Interviewer: The target is a DUF1257 domain-containing protein from Thermodesulfobacteriota: MSHVSHIQLKIYDLSAIKRACSRMGFRFMENQKTYIWYGKLVEPEKYPLPPGITEEELGHCDHAIQIPNARYEIGIIKRNGSYMLLCDFWDSKLKRAIGENGGLLKQAYGVEVIKEAVRKKRYSYNEKQVNSGIELTITL

The starting nanobody is: QLQLVESGGGLVQAGGSMRLSCAASGTIDDYIMGWHRQAPGKQRELVAKIFNDATIYDDSVKGRFTISRDNTKNTVYLQMNSLKVEDTAVYYCAAQLYPDRSLTYWGQGTQVTVSS

Predicted structure:
Amino acid sequence: MSHVSHIQLKIYDLSAIKRACSRMGFRFMENQKTYIWYGKLVEPEKYPLPPGITEEELGHCDHAIQIPNARYEIGIIKRNGSYMLLCDFWDSKLKRAIGENGGLLKQAYGVEVIKEAVRKKRYSYNEKQVNSGIELTITL
Amino acid sequence: QLQLVESGGGLVQAGGSMRLSCAASGTIDDYIMGWHRQAPGKQRELVAKIFNDATIYDDSVKGRFTISRDNTKNTVYLQMNSLKVEDTAVYYCAAQLYPDRSLTYWGQGTQVTVSS
């Protein structure tokens, strides 16, 4: 049974996913070209390949995430100007660490996106407001 | 261009609850959605934001307010519990397109008045 699944999270910002990894105690492995998974397709009719991923592409990536005490890794694959995340949820420690369908990792990434957007918007407001003569201050 | 319409404001006694809604004219999936408020004589301040089920709250409302979203209805909610007189403000819905920091859409606001 192939257990490699697409985490329903589109990543536009590698720096945000790196900060999410740090928050969760994971290691972001820049330029790691493979990720550990079960290594064999099982029941492919029941568990279809991730969208746009061939069987030969399984276990290959542009970057990886290593999770302490987990056997399997998360692959980060560049696609169409963004990144997709693939992992094998059969590893119970990986599943526990990132939550059902990757929900905890999705949340951590979303937090880092929000924090950066609040910081950039505050900076953007200051720049526009100096040009327009208005000053606004937002507390993080 | 995304249009945002707030509803659900009004008068409420301190200690009470109220739910604000923000209906968007289009899909909100890729926006950082949020609520801000502006009390009389004060600057507009962040209340809460939500993106990919992640939330952030201003310390003054944490534990009392809950932001949520329903992408199938293109709607964002602010559940406000244990309301205080200090929560009195005009509440604004905001949509910020990430990563384009220059695109933020605002609603026209809904008044929330908390009486003692």
């Amino acid at each position: 049974m192939s257990h490699v699944s697409h985490i329903q999270l589109k990543i536009y910002d590698l720096s945000a996913i790196k900060r999410a990894c740090s928050r969760m105690g994971f290691r972001f492995m820049e330029n790691q070209k493979t990720y550990i998974w079960y290594g064999k397709l099982v029941e492919p009719e029941k568990y279809p390949l991730p969208p746009g991923i061939t069987e030969e592409e399984l276990g290959h990536c542009d970057h990886a995430i290593q999770i302490p005490n987990a056997r399997y890794e998360i692959g980060i694959i560049k696609r169409n100007g963004s990144y997709m995340l693939l992992c094998d949820f059969w590893d119970s420690k990986l599943k526990r660490a990132i939550g059902e369908n990757g929900g905890l990792l999705k949340q951590a990434y979303g937090v880092e996106v929000i924090k950066e957007a609040v910081r950039k918007k505050r900076y953007s407001y200051n720049e526009k407001q100096v040009n327009s003569g208005i000053e606004l201050t937002i507390t993080l | 261009q995304l249009q945002l319409v707030e509803s659900g404001g009004g008068l409420v006694q301190a200690g009470g609850s109220m739910r604000l809604s923000c209906a968007a004219s289009g899909t909100i999936d890729d926006y950082i959605m949020g609520w801000h408020r502006q009390a009389p004589g004060k600057q507009r301040e962040l209340v809460a934001k939500i993106f990919n089920d992640a939330t952030i709250y201003d310390d003054s409302v944490k534990g009392r307010f809950t932001i949520s979203r329903d992408n199938t209805k293109n709607t964002v909610y602010l559940q406000m519990n244990s309301l205080k007189v200090e929560d009195t403000a005009v509440y604004y819905c905001a949509a910020q397109l990430y990563p384009d920091r220059s695109l933020t859409y605002w609603g026209q606001g809904t008044q929330v008045t908390v009486s003692s």

Designer: All structures and binding effects discussed here are predicted, not measured.

Interviewer: Numbering each chain sequentially, what does the binder mutation p.Ile32Phe do?

Designer: Ile32, in CDR1, grazes the target's helical Val113, Ile114 and Ala117. The variant scores below the start, with no reliable binding pose. The ring may be too bulky for the space beside the helix.

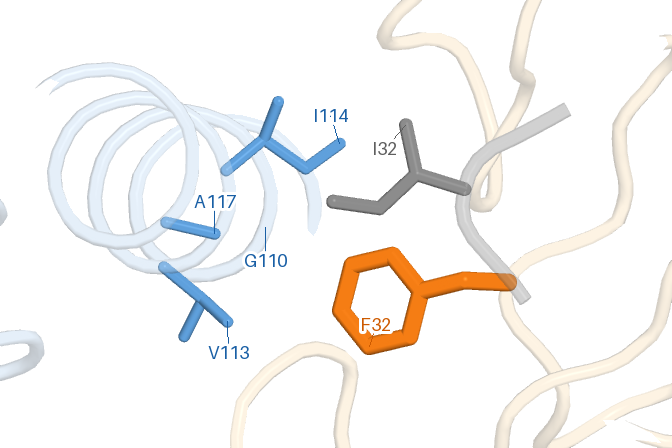
The p.Ile32Phe site, with the old side chain gray, the new one orange, and target Val113, Ile114 and Ala117 blue. Throughout, dashed lines are the polar contacts of just the one model drawn; the text goes by what most predictions agree on, which may be fewer bonds.

Interviewer: What about p.Ala54Gly + p.Arg101Leu?

Designer: Ala54, in CDR2, rests against target Gly110 and Val111, while Arg101, in CDR3, just reaches target Lys120. The pair underperforms in silico and cannot be placed confidently. Losing alanine's methyl group could loosen the packing, but the two effects aren't separated.

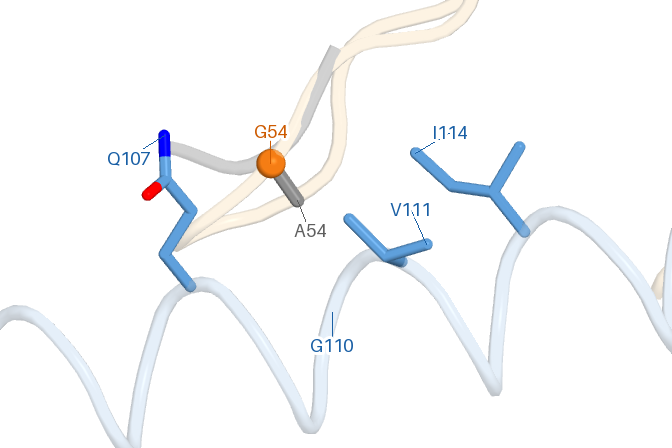
The p.Ala54Gly site, overlaid on the earlier pose, with target Gly110 and Val111.

Interviewer: And p.Phe51Ala?

Designer: Phe51, in CDR2, lies against target Val113 and Ile114. The mutation is computed to be unfavorable, and no dependable pose emerges. Alanine probably leaves much of that hydrophobic patch uncovered.

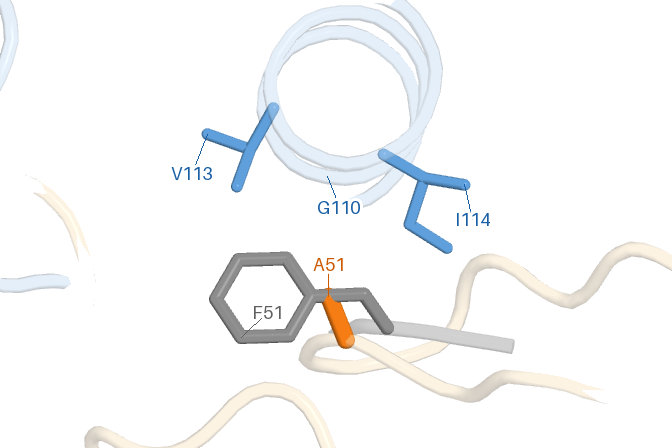
The p.Phe51Ala site with target Gly110, Val113 and Ile114.

Interviewer: How does p.Asp53Gly fare?

Designer: Asp53, in CDR2, only brushes target Gln107. This variant scores above the start and becomes the running best. Gly53 lightly touches target Gln107, Ser132, Gly133 and Ile134. Such faint contacts explain little, though shedding a charge or freeing the backbone may help the loop settle.

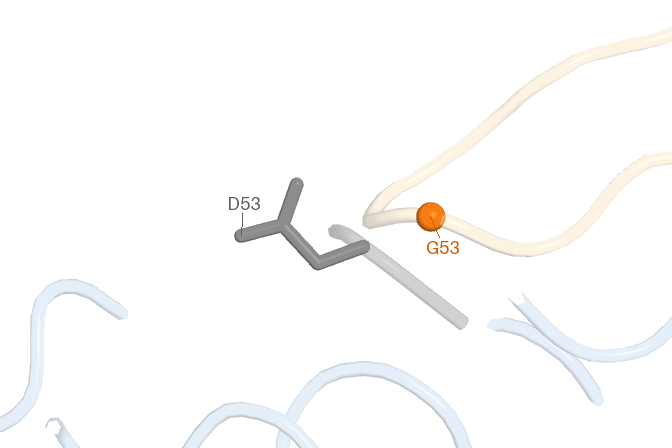
The p.Asp53Gly site, with no target residue near enough to draw.

Interviewer: With Gly53 carried forward, what does p.Tyr57Leu do?

Designer: Tyr57, in CDR2, leans on target Glu135 and forms backbone-to-backbone hydrogen bonds with target Leu136 and Ile138. The variant scores about level with the running best, so tyrosine stays. Leucine keeps the same contacts, probably because backbone pairing depends little on this side chain.

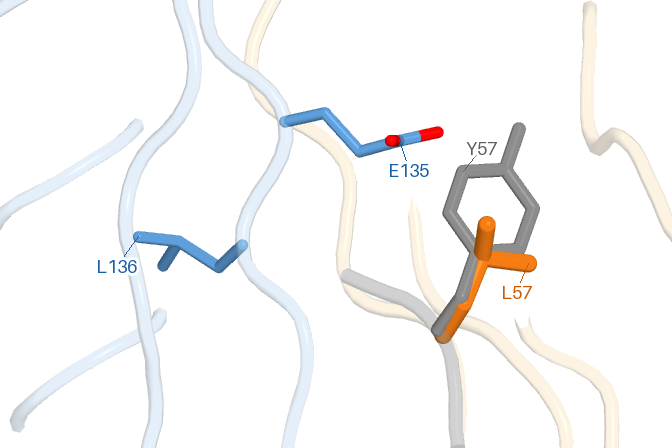
The p.Tyr57Leu site with target Glu135 and Leu136.

Interviewer: What happens with p.Phe51Trp + p.Ile56Tyr?

Designer: Phe51 covers target Val113 and Ile114, and Ile56, also in CDR2, meets target Ile114, Val118, Leu136 and Ile138. The modelled interface deteriorates sharply, leaving no trustworthy pose. Enlarging both side chains may crowd target Ile114, although either could be responsible.

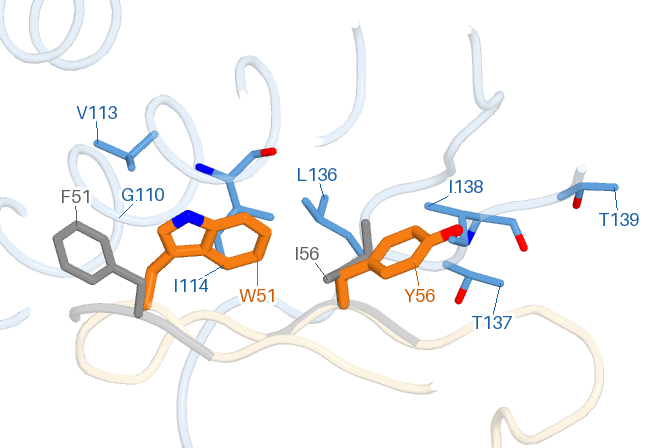
The p.Phe51Trp + p.Ile56Tyr sites, overlaid on the earlier pose, with target Val113, Ile114, Leu136 and Ile138.

Interviewer: And p.Tyr98Val + p.Arg101Leu?

Designer: In the running best, CDR3's Tyr98 contacts target Tyr12 and Val113. Arg101 lies against target Glu116, close to the like charge of target Lys120. The modelled interface improves greatly, and both mutations are kept. Val98 retains tyrosine's partners, Leu101 rests on target Glu116 and Ala117, and the binder's Gly53 gains a backbone hydrogen bond to target Gln107. Less charge repulsion and a more compact fit are plausible reasons, but neither mutation can be credited alone.

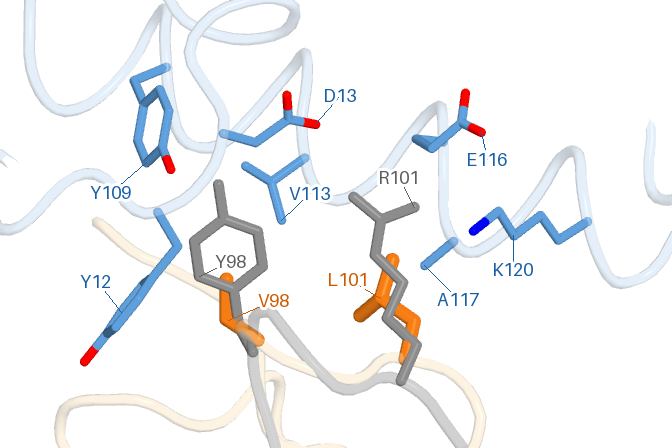
The p.Tyr98Val + p.Arg101Leu sites with target Tyr12, Val113, Glu116, Ala117 and Lys120.

Interviewer: What does p.Ile56Tyr do by itself?

Designer: Ile56 now touches target Ile114, Val118, Leu136, Thr137 and Ile138. The mutation is computed to be roughly neutral and isn't adopted. Of those target residues, tyrosine keeps only Ile114 and Val118. This tolerance suggests that Trp51 was the problem in the earlier pair, though the background differs.

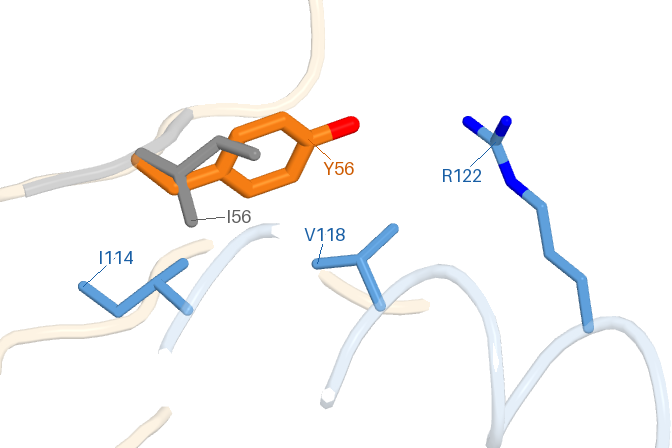
The p.Ile56Tyr site, with the old binder overlaid on the new pose, beside target Ile114, Val118 and Arg122.

Interviewer: How about p.Ile32Arg?

Designer: Ile32 now sits against target Val113 and Ile114. The variant scores far below the running best and has no convincing pose. A long, charged side chain is probably a poor match for this nonpolar surface.

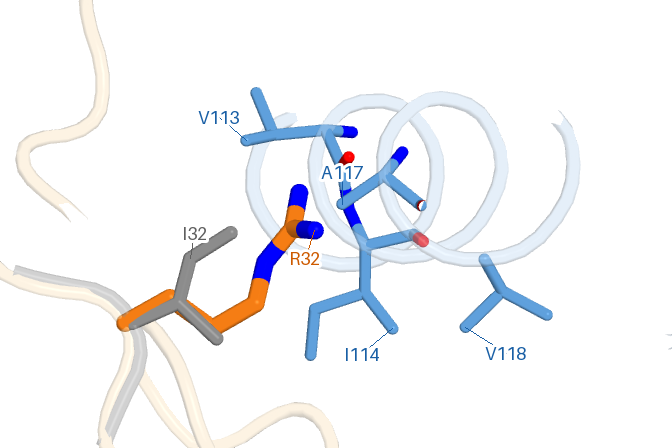
The p.Ile32Arg site, overlaid on the earlier pose, with target Val113, Ile114, Ala117 and Val118.

Interviewer: What comes of p.Asp30Tyr + p.Val98Ile?

Designer: Asp30, in CDR1, forms a salt bridge with target Lys10, and both touches and hydrogen-bonds to target Tyr12. Val98 contacts target Tyr12 and Val113. The pair underperforms badly in silico, and its placement is uncertain. Tyrosine cannot supply the salt bridge, which is a likely cost, but isoleucine's extra bulk may also matter.

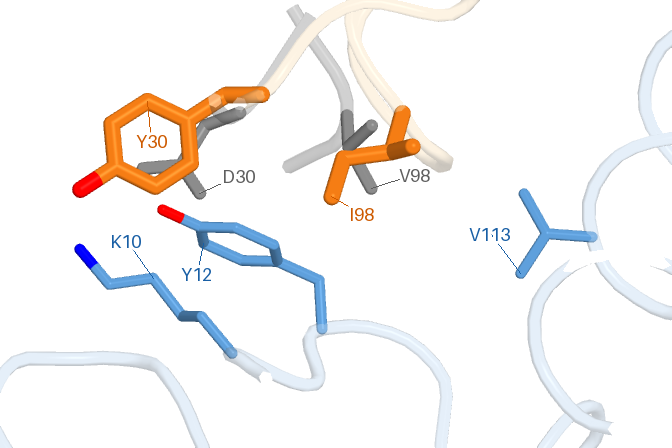
The p.Asp30Tyr + p.Val98Ile sites with target Lys10, Tyr12 and Val113.

Interviewer: And p.Phe51Ala on the current background?

Designer: Here Phe51 spans target Tyr109, Gly110, Val113 and Ile114. The mutation is computed to be strongly unfavorable. Alanine reaches only target Gly110 and Ile114. Elsewhere, binder Asp30 loses its hydrogen bond to target Tyr12, and binder Val98 parts from target Val113. New contacts, such as binder Pro99 with target Glu116, apparently don't compensate. The ring seems to steady the neighboring loops as well as cover the helix.

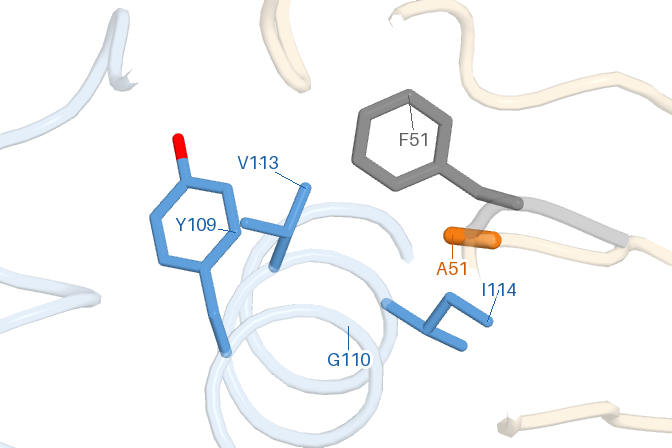
The p.Phe51Ala site with target Tyr109, Gly110, Val113 and Ile114.

Interviewer: What does p.Asn52Asp do?

Designer: Asn52, in CDR2, skims target Leu9, Lys106, Gln107, Tyr109 and Gly110. The variant scores far below the running best. Aspartate grazes only target Leu9 and Lys106, and binder Gly53 loses its hydrogen bond to target Gln107. Since size hardly changes, the likely cause is the added charge or the loss of the amide's hydrogen-bond donor.

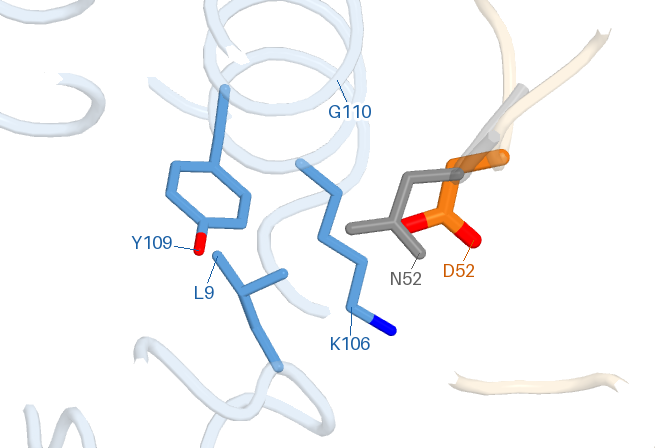
The p.Asn52Asp site with target Leu9, Lys106, Tyr109 and Gly110.

Interviewer: How does p.Ala54Phe fare?

Designer: Ala54 nestles against target Gly110 and Val111. The modelled interface deteriorates severely, with no reliable pose. A glycine in a helix lets a partner approach closely, which probably leaves room for a methyl group but not a ring.

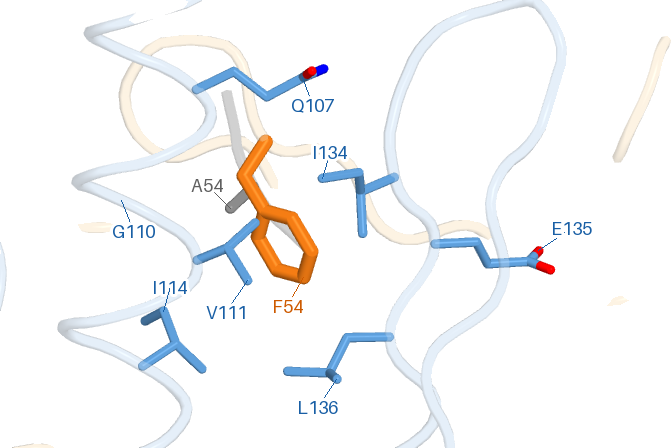
The p.Ala54Phe site with target Gln107, Gly110, Val111 and Ile114.

Interviewer: And p.Ile32Asn + p.Gly53Asp?

Designer: Ile32 contacts target Val113 and Ile114, while Gly53's backbone bonds to target Gln107. The pair is computed to be highly unfavorable and yields no dependable pose. Asparagine brings a polar group to a hydrophobic patch, and aspartate undoes an earlier gain, so both may contribute.

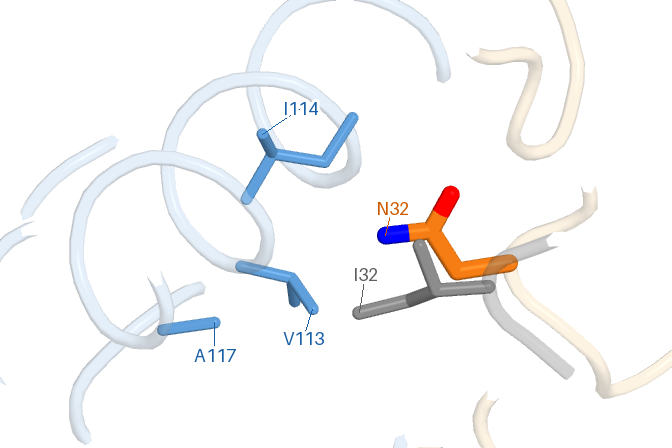
The p.Ile32Asn site with target Val113, Ile114 and Ala117.

Interviewer: What about p.Gln96Asp?

Designer: Gln96, in CDR3, makes only glancing contact with target Ala117. The variant outperforms the running best in silico and replaces it. Asp96 has no consistent target contact, so contacts don't explain the gain. Longer-range attraction to target Lys120 and Lys121 is one possibility.

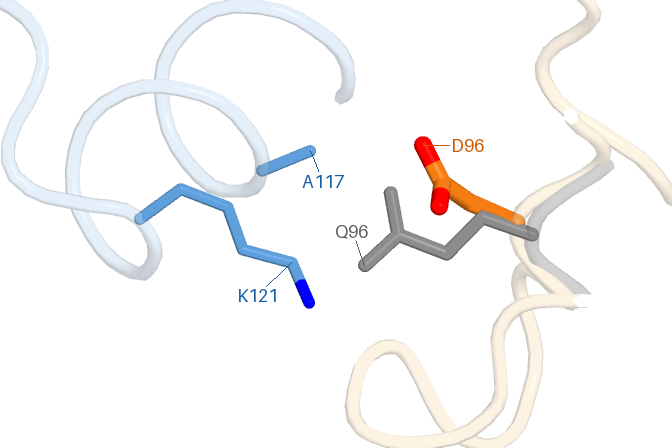
The p.Gln96Asp site with target Ala117 and Lys121.

Interviewer: What happens with p.Asn52Lys + p.Ala54Thr?

Designer: Asn52 still skims target Leu9 and the helix around Gln107, and Ala54 meets target Gly110 and Val111. The variant scores far below the running best. Lys52 grazes only target Leu9, while Thr54 keeps alanine's contacts and adds target Ile114. Binder Leu101 gains target Lys120, but binder Ile32 loses target Ile114, and the bond from binder Gly53 to target Gln107 disappears. Either larger side chain could be displacing CDR2.

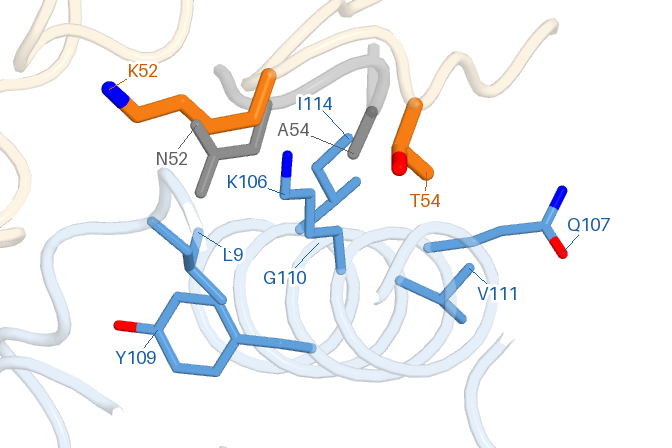
The p.Asn52Lys + p.Ala54Thr sites with target Leu9, Gln107, Gly110, Val111 and Ile114.

Interviewer: Which design is best overall?

Designer: The one carrying p.Asp53Gly + p.Gln96Asp + p.Tyr98Val + p.Arg101Leu, which scores far above the start and has a confidently predicted interface. Its sequence is: QLQLVESGGGLVQAGGSMRLSCAASGTIDDYIMGWHRQAPGKQRELVAKIFNGATIYDDSVKGRFTISRDNTKNTVYLQMNSLKVEDTAVYYCAADLVPDLSLTYWGQGTQVTVSS

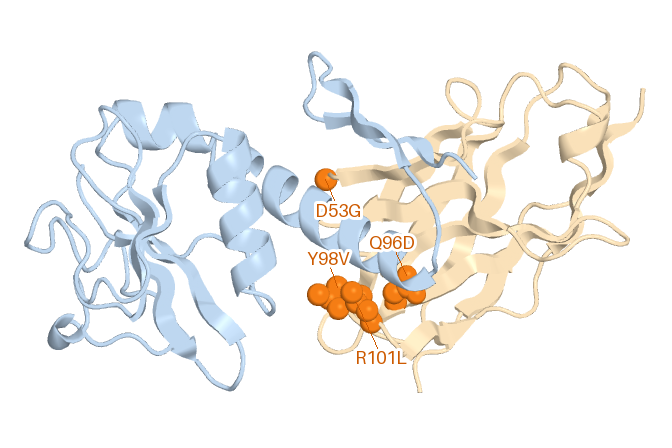
The final complex, with the target pale blue, the binder pale orange, and side chains that differ from the start as orange spheres.

Interviewer: So what does this target want from a binder?

Designer: The predictions favor closely fitted hydrophobic cover for the target helix from Tyr109 to Val118. On the binder, that means a phenyl ring at 51, a medium aliphatic side chain at 32 and a small alanine at 54, with Val98 and Leu101 favored as a pair. Position 56 tolerates isoleucine or tyrosine, and 57 tyrosine or leucine.

Around that core, they favor binder Asp30 facing target Lys10 and Tyr12, a neutral Asn52 in the binder, and its neighbor Gly53 bonding through the backbone to target Gln107. Binder Asp96 is preferred for less certain reasons. They argue against bulk or charge at 32, a ring at 54, charge at 52, aspartate at 53 and removing the ring at 51.